Mutating a minibinder against a Kelch repeat protein

The target is a Kelch repeat protein from Rodentolepis nana.

Target sequence: MWWEGLPDMSTGRFGSAAINIPELGVLVLGGQGVDAEELNTVELFQISAENSVWCSFTPMLKTIYRPVVDFFQGCVYVVGSQFSHPQTAEFLSITNGRQGQWTLISKSLSTRRYLSSMLAFSDHLYIVAEGGNVYELETSHEENVSAITSHSILN

Starting binder sequence: MKISREEAKEVVKKAKEFLKKRGIESDITVEELIKGAEELAKENPYMSPGQLLEKAYLKYILEKLLS

Predicted starting complex, target first:
């Protein structure tokens, strides 16, 4: 669980991730609820000149605990798993706003470790796992098909 | 938002070990890693301090290996 500097969120969760999306607000994604239920839900915090409010956002296709997230080339990328399941990855194009849909990426990372962070670097998307190994996520420009294939690129 | 100096020390140690195994000497300091994480926080307000430190680690490693 984490949040700092945000107003009270409508749902309690821990092991979630947060990301600021320019011109949209802050998304808080996944994690576990207070009854240990796994979450695929996403909450959006919007700040306007006169109001700040939490609201529900388009839920992910899979539940994800301790996800890593980044905003890259107009899309939100989310990667992670539940403790005993393979890593899953999803992305959402923000261009359509709340009318977009998450797209599940069928390939998983080659690690079973929890993921620690994600970074867009030199037009590529990288992930670090606990233990320090780094993976590159290959992303497609083709909107009809997207596959993330990853393997450790740094020994 | 408070970046833990103790956690930053562990991340610096990890970065130096990672690079040393690959033949790269690193002189990164705890202060430099914290500064890197603080810069990333400007673009990622509400990201946890731990994730910011790991993101700074990843950026630093990639800069050394791919630049």
């Amino acid at each position: 669980m984490w949040w700092e500097g945000l107003p009270d969120m409508s749902t309690g969760r821990f092991g979630s991730a947060a990301i600021n999306i320019p011109e949209l607000g802050v998304l808080v994604l996944g994690g576990q609820g207070v009854d240990a239920e796994e979450l695929n839900t996403v909450e959006l915090f919007q700040i306007s000149a006169e109001n700040s409010v939490w609201c529900s956002f388009t839920p992910m296709l899979k539940t994800i605990y301790r996800p890593v997230v980044d905003f890259f080339q107009g899309c939100v990328y989310v990667v992670g798993s539940q403790f005993s399941h393979p890593q899953t990855a999803e992305f959402l194009s923000i261009t359509n706003g709340r009318q977009g849909q998450w797209t599940l990426i069928s390939k998983s990372l080659s690690t079973r470790r929890y993921l620690s962070s994600m970074l867009a670097f030199s037009d590529h998307l990288y992930i670090v796992a606990e233990g320090g190994n780094v993976y590159e996520l290959e992303t497609s420009h083709e909107e009809n098909v997207s596959a993330i294939t990853s393997h450790s690129i740094l020994n | 938002m408070k970046i833990s100096r103790e956690e930053a020390k562990e991340v610096v140690k990890k970065a130096k070990e990672f690079l040393k195994k690959r033949g790269i000497e690193s002189d990164i300091t705890v202060e430099e890693l914290i500064k890197g994480a603080e810069e990333l926080a400007k673009e990622n307000p509400y990201m946890s301090p731990g994730q910011l430190l790991e993101k700074a680690y990843l950026k630093y490693i990639l800069e050394k290996l791919l630049s």

All structures and changes in binding described here are computer predictions, not laboratory measurements.

1. What does K2N+E54F do to the starting design? Result: The variant is predicted to bind far worse, and the parent sequence stays. Binder Lys2, in a loop, has no steady target contact, while Glu54 in helix 3 rests against target Ser116. The variant cannot be placed reliably on the target. A rigid aromatic ring beside that small serine is the likelier culprit, but the two mutations are not separated.

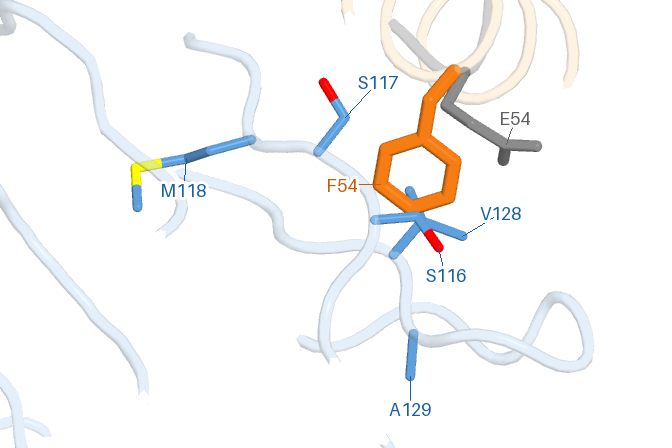
E54F laid onto the parent's pose near target Ser116, Ser117 and Val128, with the old side chain gray, the new one orange and target residues blue. The close-ups each come from a single predicted structure, whose polar contacts are dashed; the text follows the consensus of the predictions, so the two can differ.

2. How does the binder respond to M47E+S48K+Y57M? Result: It becomes a much poorer predicted binder, so nothing is kept. In the binder's loop, Met47 makes no lasting contact and Ser48 only grazes target Trp2, whereas Tyr57 in helix 3 lies against target Val128 and Gly132. Losing that flat ring may explain why no clear binding position emerges, though the new loop charges could also contribute.

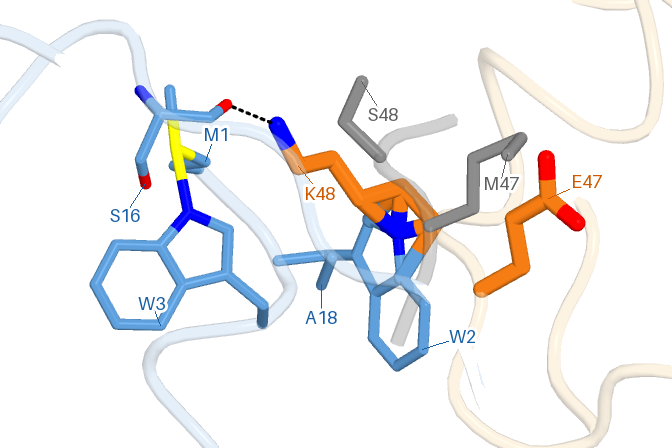
S48K and M47E, with target Met1, Trp2, Trp3 and Ala18.

3. What follows from E43T+L58P, in helices 2 and 3? Result: This pair is expected to make a far weaker binder and is dropped. Binder Glu43 has no regular partner on the target, but Leu58 nestles among target Met118, Leu119, Tyr126, Ile127, Val128 and Val134. Proline would cover less of this hydrophobic patch and tends to break helices, a plausible reason why the variant finds no convincing fit.

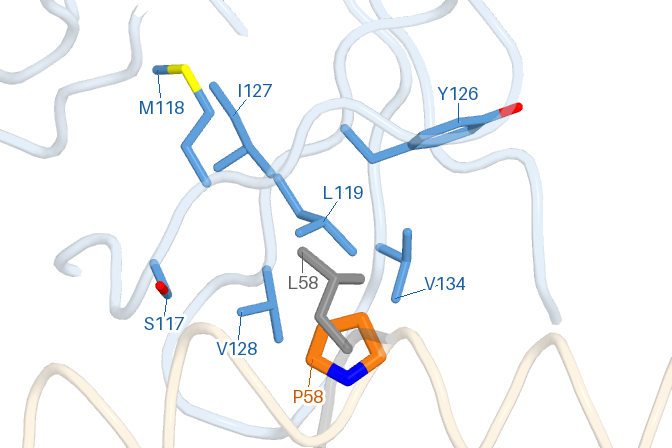
L58P laid onto the parent's pose, among target Met118, Leu119, Tyr126 and Val128.

4. What happens with L65W, near the end of helix 3? Result: Predicted binding is about the same, and the parent sequence is retained. Binder Leu65 touches target Leu154, while the tryptophan meets Ile153 instead. Binder Arg22 also shifts its packing from target Asn155 to Ile153. This edge of the interface seems able to accommodate a larger hydrophobic side chain, trading contacts without a net gain.

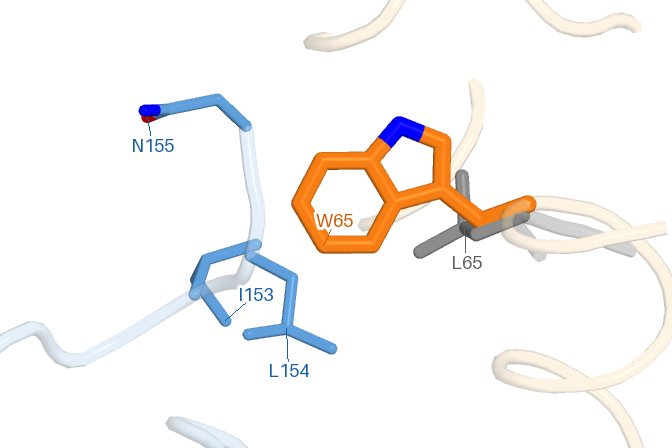
L65W beside target Ile153, Leu154 and Asn155.

5. How does Q51K+Y57F+L62E fare, all within helix 3? Result: It is predicted to bind much worse and is set aside. In the parent, binder Gln51 hydrogen-bonds through its backbone to target Ser117, Tyr57 meets target Val128 and Gly132, and Leu62 leans on target Phe121 and Tyr126. The variant's contacts cannot be trusted. A charged glutamate probably suits those aromatic rings less well than leucine, although any of the mutations could matter.

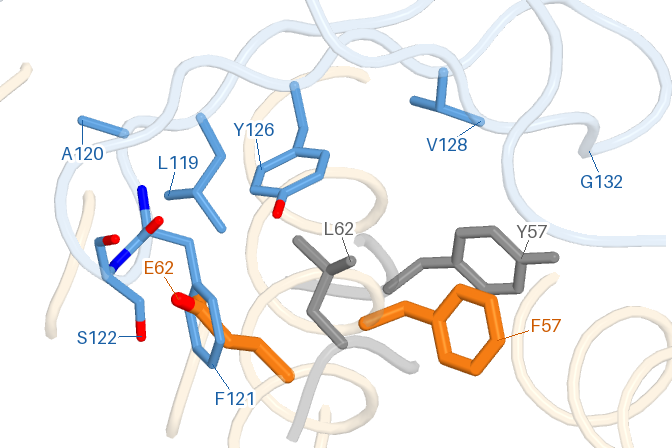
L62E and Y57F laid onto the parent's pose, with target Phe121, Tyr126, Val128 and Gly132.

6. What should we expect of E54P+L58E? Result: The variant is a far poorer predicted binder, leaving the parent sequence in place. Binder Glu54 lies against target Ser116, and Leu58 fills the patch around target Leu119 and Val128. With proline inside helix 3 and a negative charge facing nonpolar side chains, no dependable complex appears. Either change could plausibly be enough.

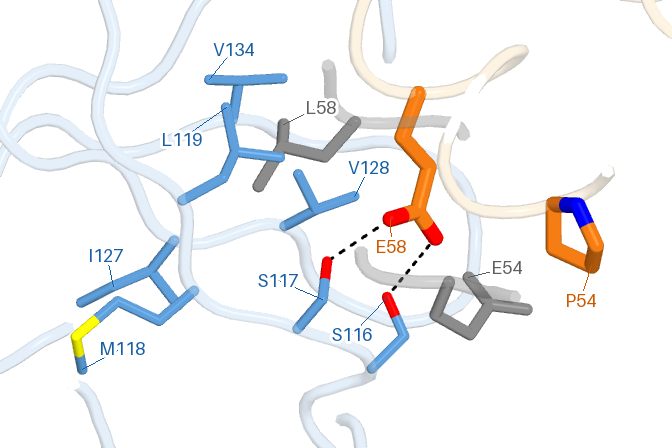
L58E and E54P, with target Ser116, Met118, Leu119 and Val128.

7. Where does R22E+L58I+L62F take the design? Result: Predicted binding falls sharply, and the mutations are discarded. Binder Arg22, in helix 1, touches target Asn155 and hydrogen-bonds to its backbone, while Leu58 and Leu62 cover the hydrophobic surface around target Tyr126. Glutamate cannot donate hydrogen bonds as arginine does, and the leucine replacements stay nonpolar but change shape. Without a reliable structure, the blame cannot be divided.

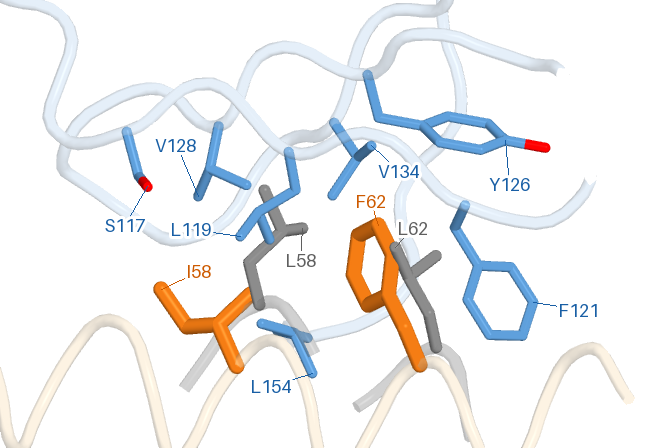
L58I and L62F, with target Leu119, Phe121, Tyr126 and Val134.

8. What is the effect of Y46V+L66N? Result: The variant is predicted to bind better and becomes the parent sequence. In the binder's loop, Tyr46 touches target Trp2, Leu6 and Val26; the smaller valine keeps Val26 and meets Ala18 and Ile19, another nonpolar setting. At the end of helix 3, binder Leu66 touches target Phe121 and Tyr126, whereas asparagine keeps only Phe121. The loop may sit more comfortably, or the helix end may favor a polar residue, but neither mutation can take the credit alone.

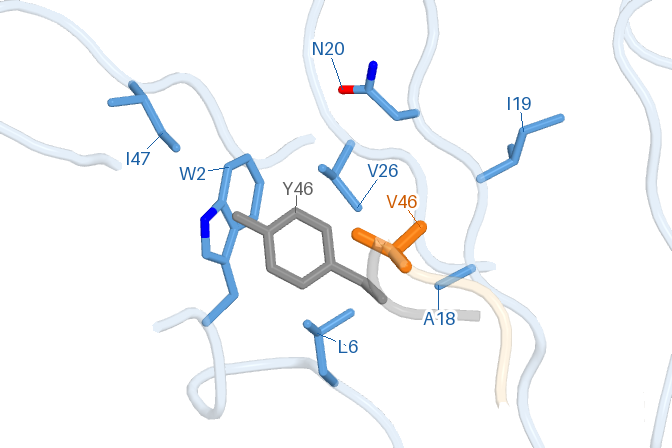
Y46V among target Trp2, Leu6, Ala18, Ile19 and Val26.

9. What does Y57Q+L65G do to this parent? Result: A much weaker binder is expected, so the pair is not carried forward. Binder Tyr57 now hydrogen-bonds to the backbone of target Gly132 as well as lying against it and Val128, and binder Leu65 touches target Leu154. Both mutations remove hydrophobic surface, and glycine may loosen helix 3, which could explain the lack of a well-defined complex.

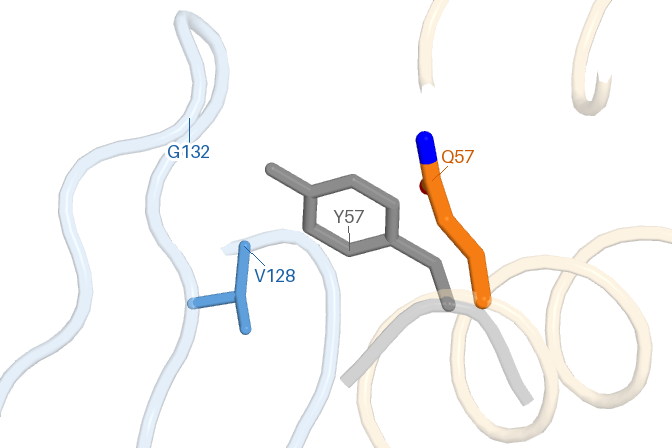
Y57Q beside target Val128 and Gly132.

10. How does E54H fare on its own? Result: It gives a better predicted binder and joins the parent sequence. Histidine sits against target Ser116 just as glutamate does, and elsewhere binder Phe18, in helix 1, gains a contact with target Leu154. The improvement belongs to this mutation, though its own contacts do not explain it. Removing a negative charge near the hydrophobic patch may let the binder settle more closely.

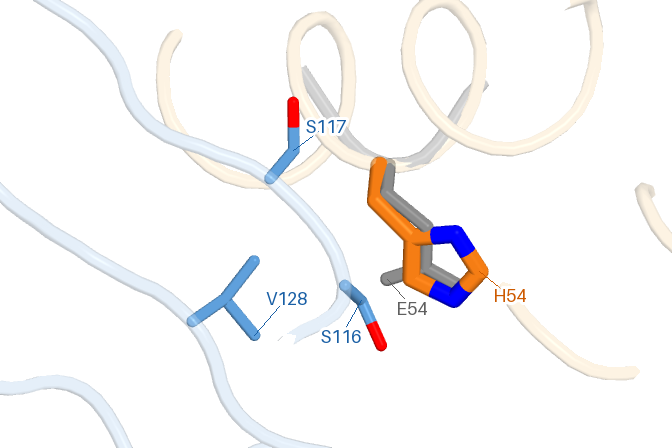
E54H with target Ser116, Ser117 and Val128.

11. What comes of F18N+P45G+L58I? Result: The design is predicted to bind far worse, and the parent stands. Before the change, binder Phe18 touches target Val134 and Leu154, loop residue Pro45 meets target Asn20, and Leu58 occupies its hydrophobic patch. Afterward the binder's placement is uncertain. A lost aromatic ring, a more flexible loop and a reshaped side chain at position 58 are all possible causes.

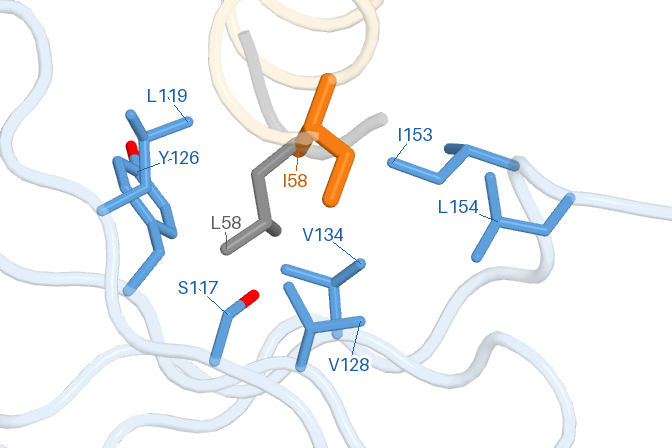
L58I with target Leu119, Tyr126, Val128, Val134 and Leu154.

12. How does P45G+Q51N+L62Y compare with the parent? Result: It is a much poorer predicted binder and is not kept. Binder Gln51 by now hydrogen-bonds to the backbone of target Pro67, in addition to its link with Ser117. Binder Pro45 touches target Asn20, and Leu62 meets target Phe121 and Tyr126. Asparagine may be too short to reach Pro67 and tyrosine may crowd the aromatic rings, but no trustworthy structure confirms either idea.

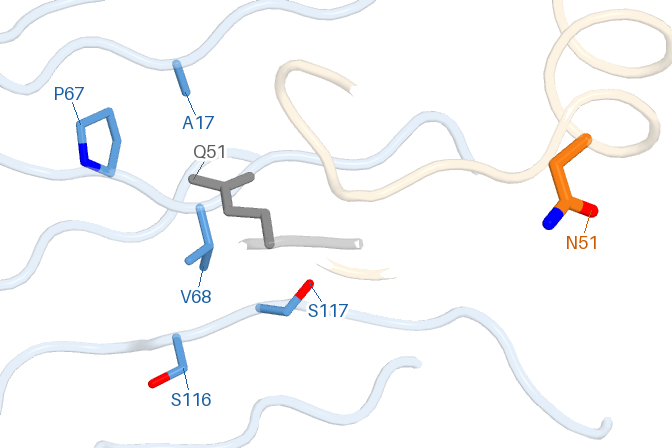
Q51N laid onto the parent's pose, near target Pro67, Val68 and Ser117.

13. What happens when helix 3 carries L58V+K59R? Result: The variant is expected to be a far weaker binder, so the parent continues. Binder Leu58 and Lys59 both touch target Leu119, with Leu58 also reaching across to Val134. Each mutation preserves chemical class, yet no clear binding arrangement survives. Valine is shorter than leucine and less suited to helices, making it the stronger suspect, though arginine is not cleared.

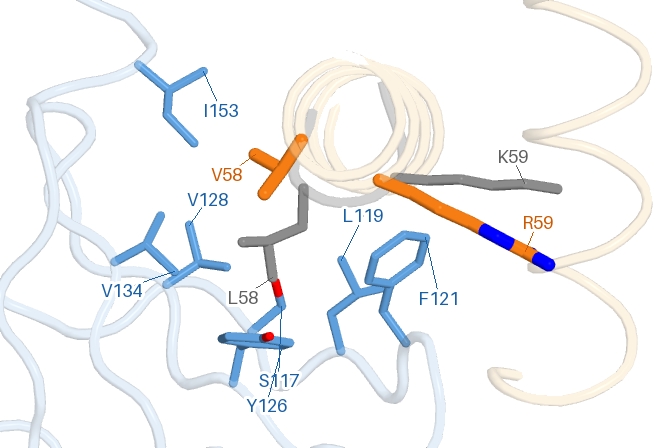
L58V and K59R, with target Leu119, Phe121, Tyr126 and Val128.

14. What does the single mutation K55Y bring? Result: The binder is predicted to bind much worse, and lysine stays. From helix 3, binder Lys55 forms a salt bridge with target Asp70, hydrogen-bonds to the backbone of Met118 and lies along Leu119. Tyrosine alone is enough to leave the binder without a credible position. The site appears to suit a slender, flexible chain with a positive tip, although charge and shape are not tested separately.

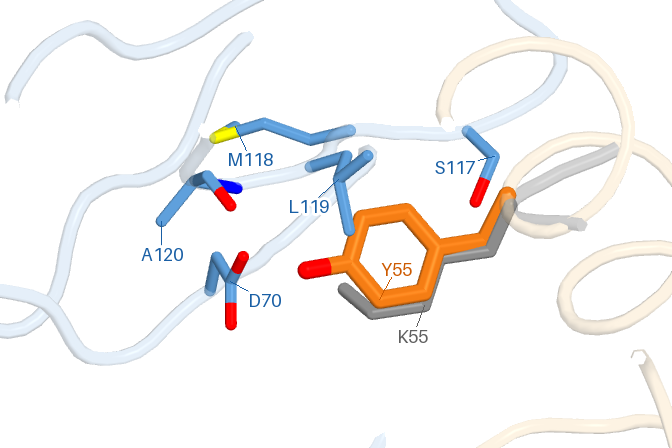
K55Y laid onto the parent's pose, with target Asp70, Met118 and Leu119.

15. How does S48V+L58I turn out? Result: Predicted binding is far weaker, and both mutations are dropped. Binder Ser48, in the loop, has no persistent target contact, while Leu58 sits among target Leu119, Tyr126, Val128 and their neighbors. As in rounds 7 and 11, a design with Ile58 cannot be docked with confidence. This suggests that branching next to the backbone fits poorly here, though L58I always has company.

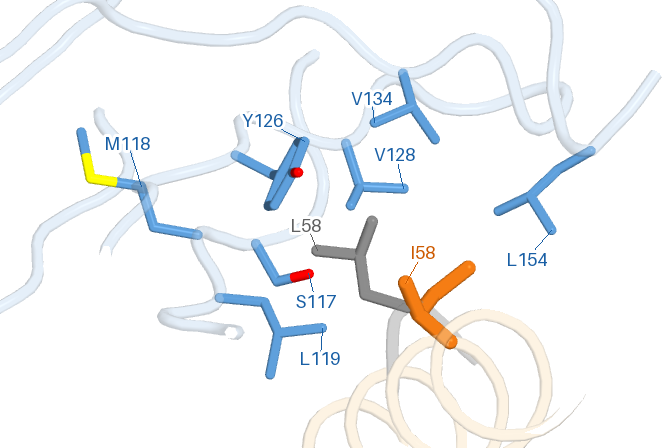
L58I with target Met118, Leu119, Tyr126 and Val128.

16. What should we expect of H54M? Result: It is predicted to bind about equally well, so the parent keeps histidine. Methionine preserves the contact with target Ser116 and also reaches Val128, without an evident benefit. That two quite different, largely uncharged side chains perform alike fits the idea that shedding glutamate's charge matters in round 10.

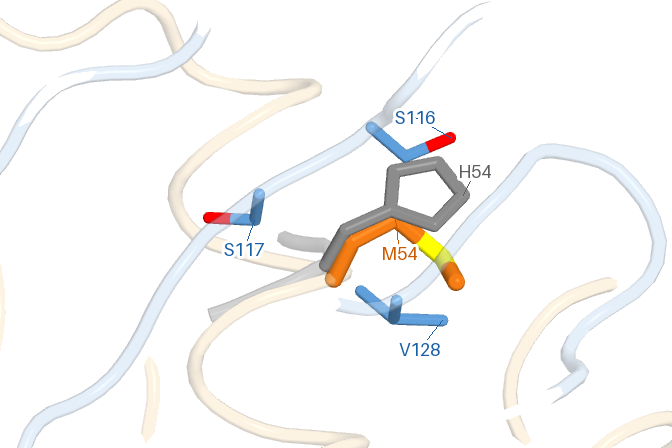
H54M with target Ser116, Ser117 and Val128.

17. Where does K14M+V46Y+M47A lead? Result: The variant is expected to be a stronger binder and takes over as the parent sequence. In helix 1, binder Lys14 only brushes target Gly131 and Gly132, whereas methionine packs against them. The restored Tyr46 keeps target Ala18, Asn20 and Val26, gives up Ile19 and regains Trp2 and Leu6. Binder Met47 skims target Ala18 and Val69, and alanine merely skims Trp2. Elsewhere, binder His54 gains target Val128, Gln51 loses its bond to target Pro67, and Lys59 leaves target Leu119. Added nonpolar packing may explain the gain, but since tyrosine's removal is part of the improvement in round 8, its return cannot simply be credited.

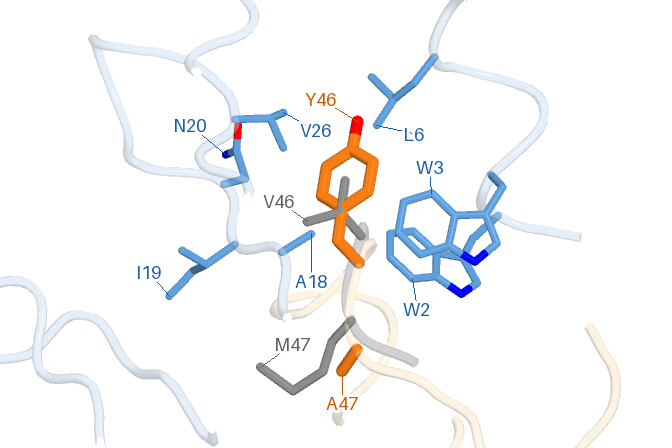
V46Y and M47A, with target Trp2, Leu6, Ala18, Asn20 and Val26.

18. What is the effect of F18L+L40F+L58H? Result: This is a far poorer predicted binder, and the parent sequence is unchanged. Binder Phe18 rests on target Val134 and Leu154, Leu40 in helix 2 hardly reaches target Leu119, and Leu58 fills the hydrophobic patch. The variant has no reliable placement. A polar histidine ring probably suits that patch badly, though the other size changes may add to the loss.

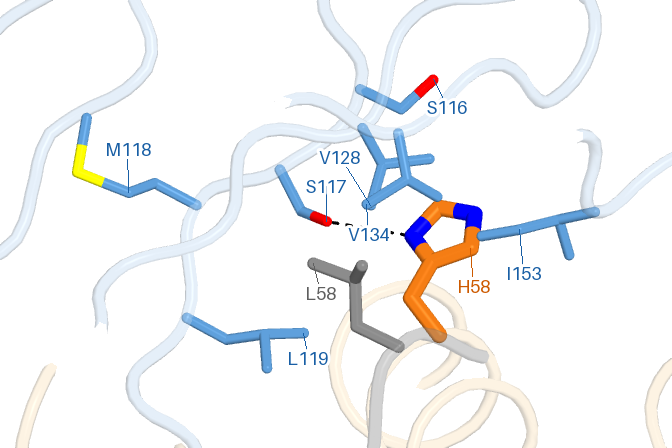
L58H with target Met118, Leu119, Val128 and Val134.

The best design overall comes from round 17 and is predicted to bind far better than the start, with a confidently modelled interface. It carries K14M+M47A+E54H+L66N, position 46 having returned to tyrosine.

Final binder sequence: MKISREEAKEVVKMAKEFLKKRGIESDITVEELIKGAEELAKENPYASPGQLLHKAYLKYILEKLNS

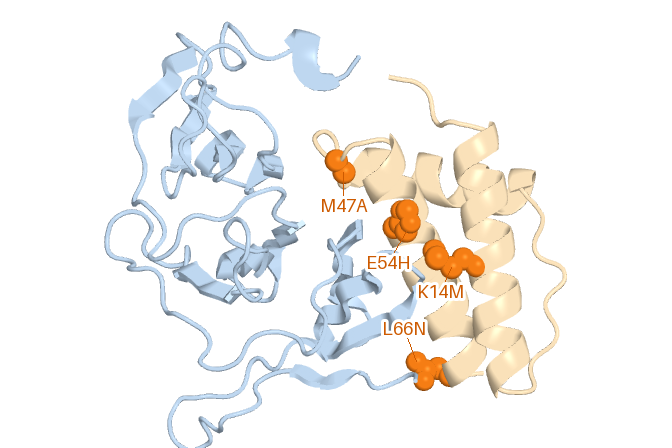
The whole final complex, with the target pale blue, the binder pale orange and side chains that differ from the start as orange spheres.

What, then, does this target want from a binder? The predictions favor a helix that lays Leu58 into the hydrophobic patch around target Leu119, Tyr126 and Val128, flanked by Leu62 on target Phe121 and Tyr126 and by Tyr57 on target Val128 and Gly132. They favor lysine at binder position 55, which in the final complex keeps target Met118 and Leu119, though not the Asp70 salt bridge. Binder Gln51 adds a backbone hydrogen bond to target Ser117, and position 54 does better with histidine than glutamate, with methionine comparable to histidine.

Around this core, the favored design offers nonpolar packing from binder Met14, Phe18 and Leu65, plus hydrogen bonds from Arg22 to the backbone of target Leu154 and Asn155. Binder position 46 accepts tyrosine or valine, 65 tolerates tryptophan, and 66 can be polar. The predictions argue against tyrosine at 55 and, on evidence from combined mutations only, against proline within helix 3, charges facing the hydrophobic patch, and replacing binder Tyr57, Leu58 or Leu62, even with close chemical relatives.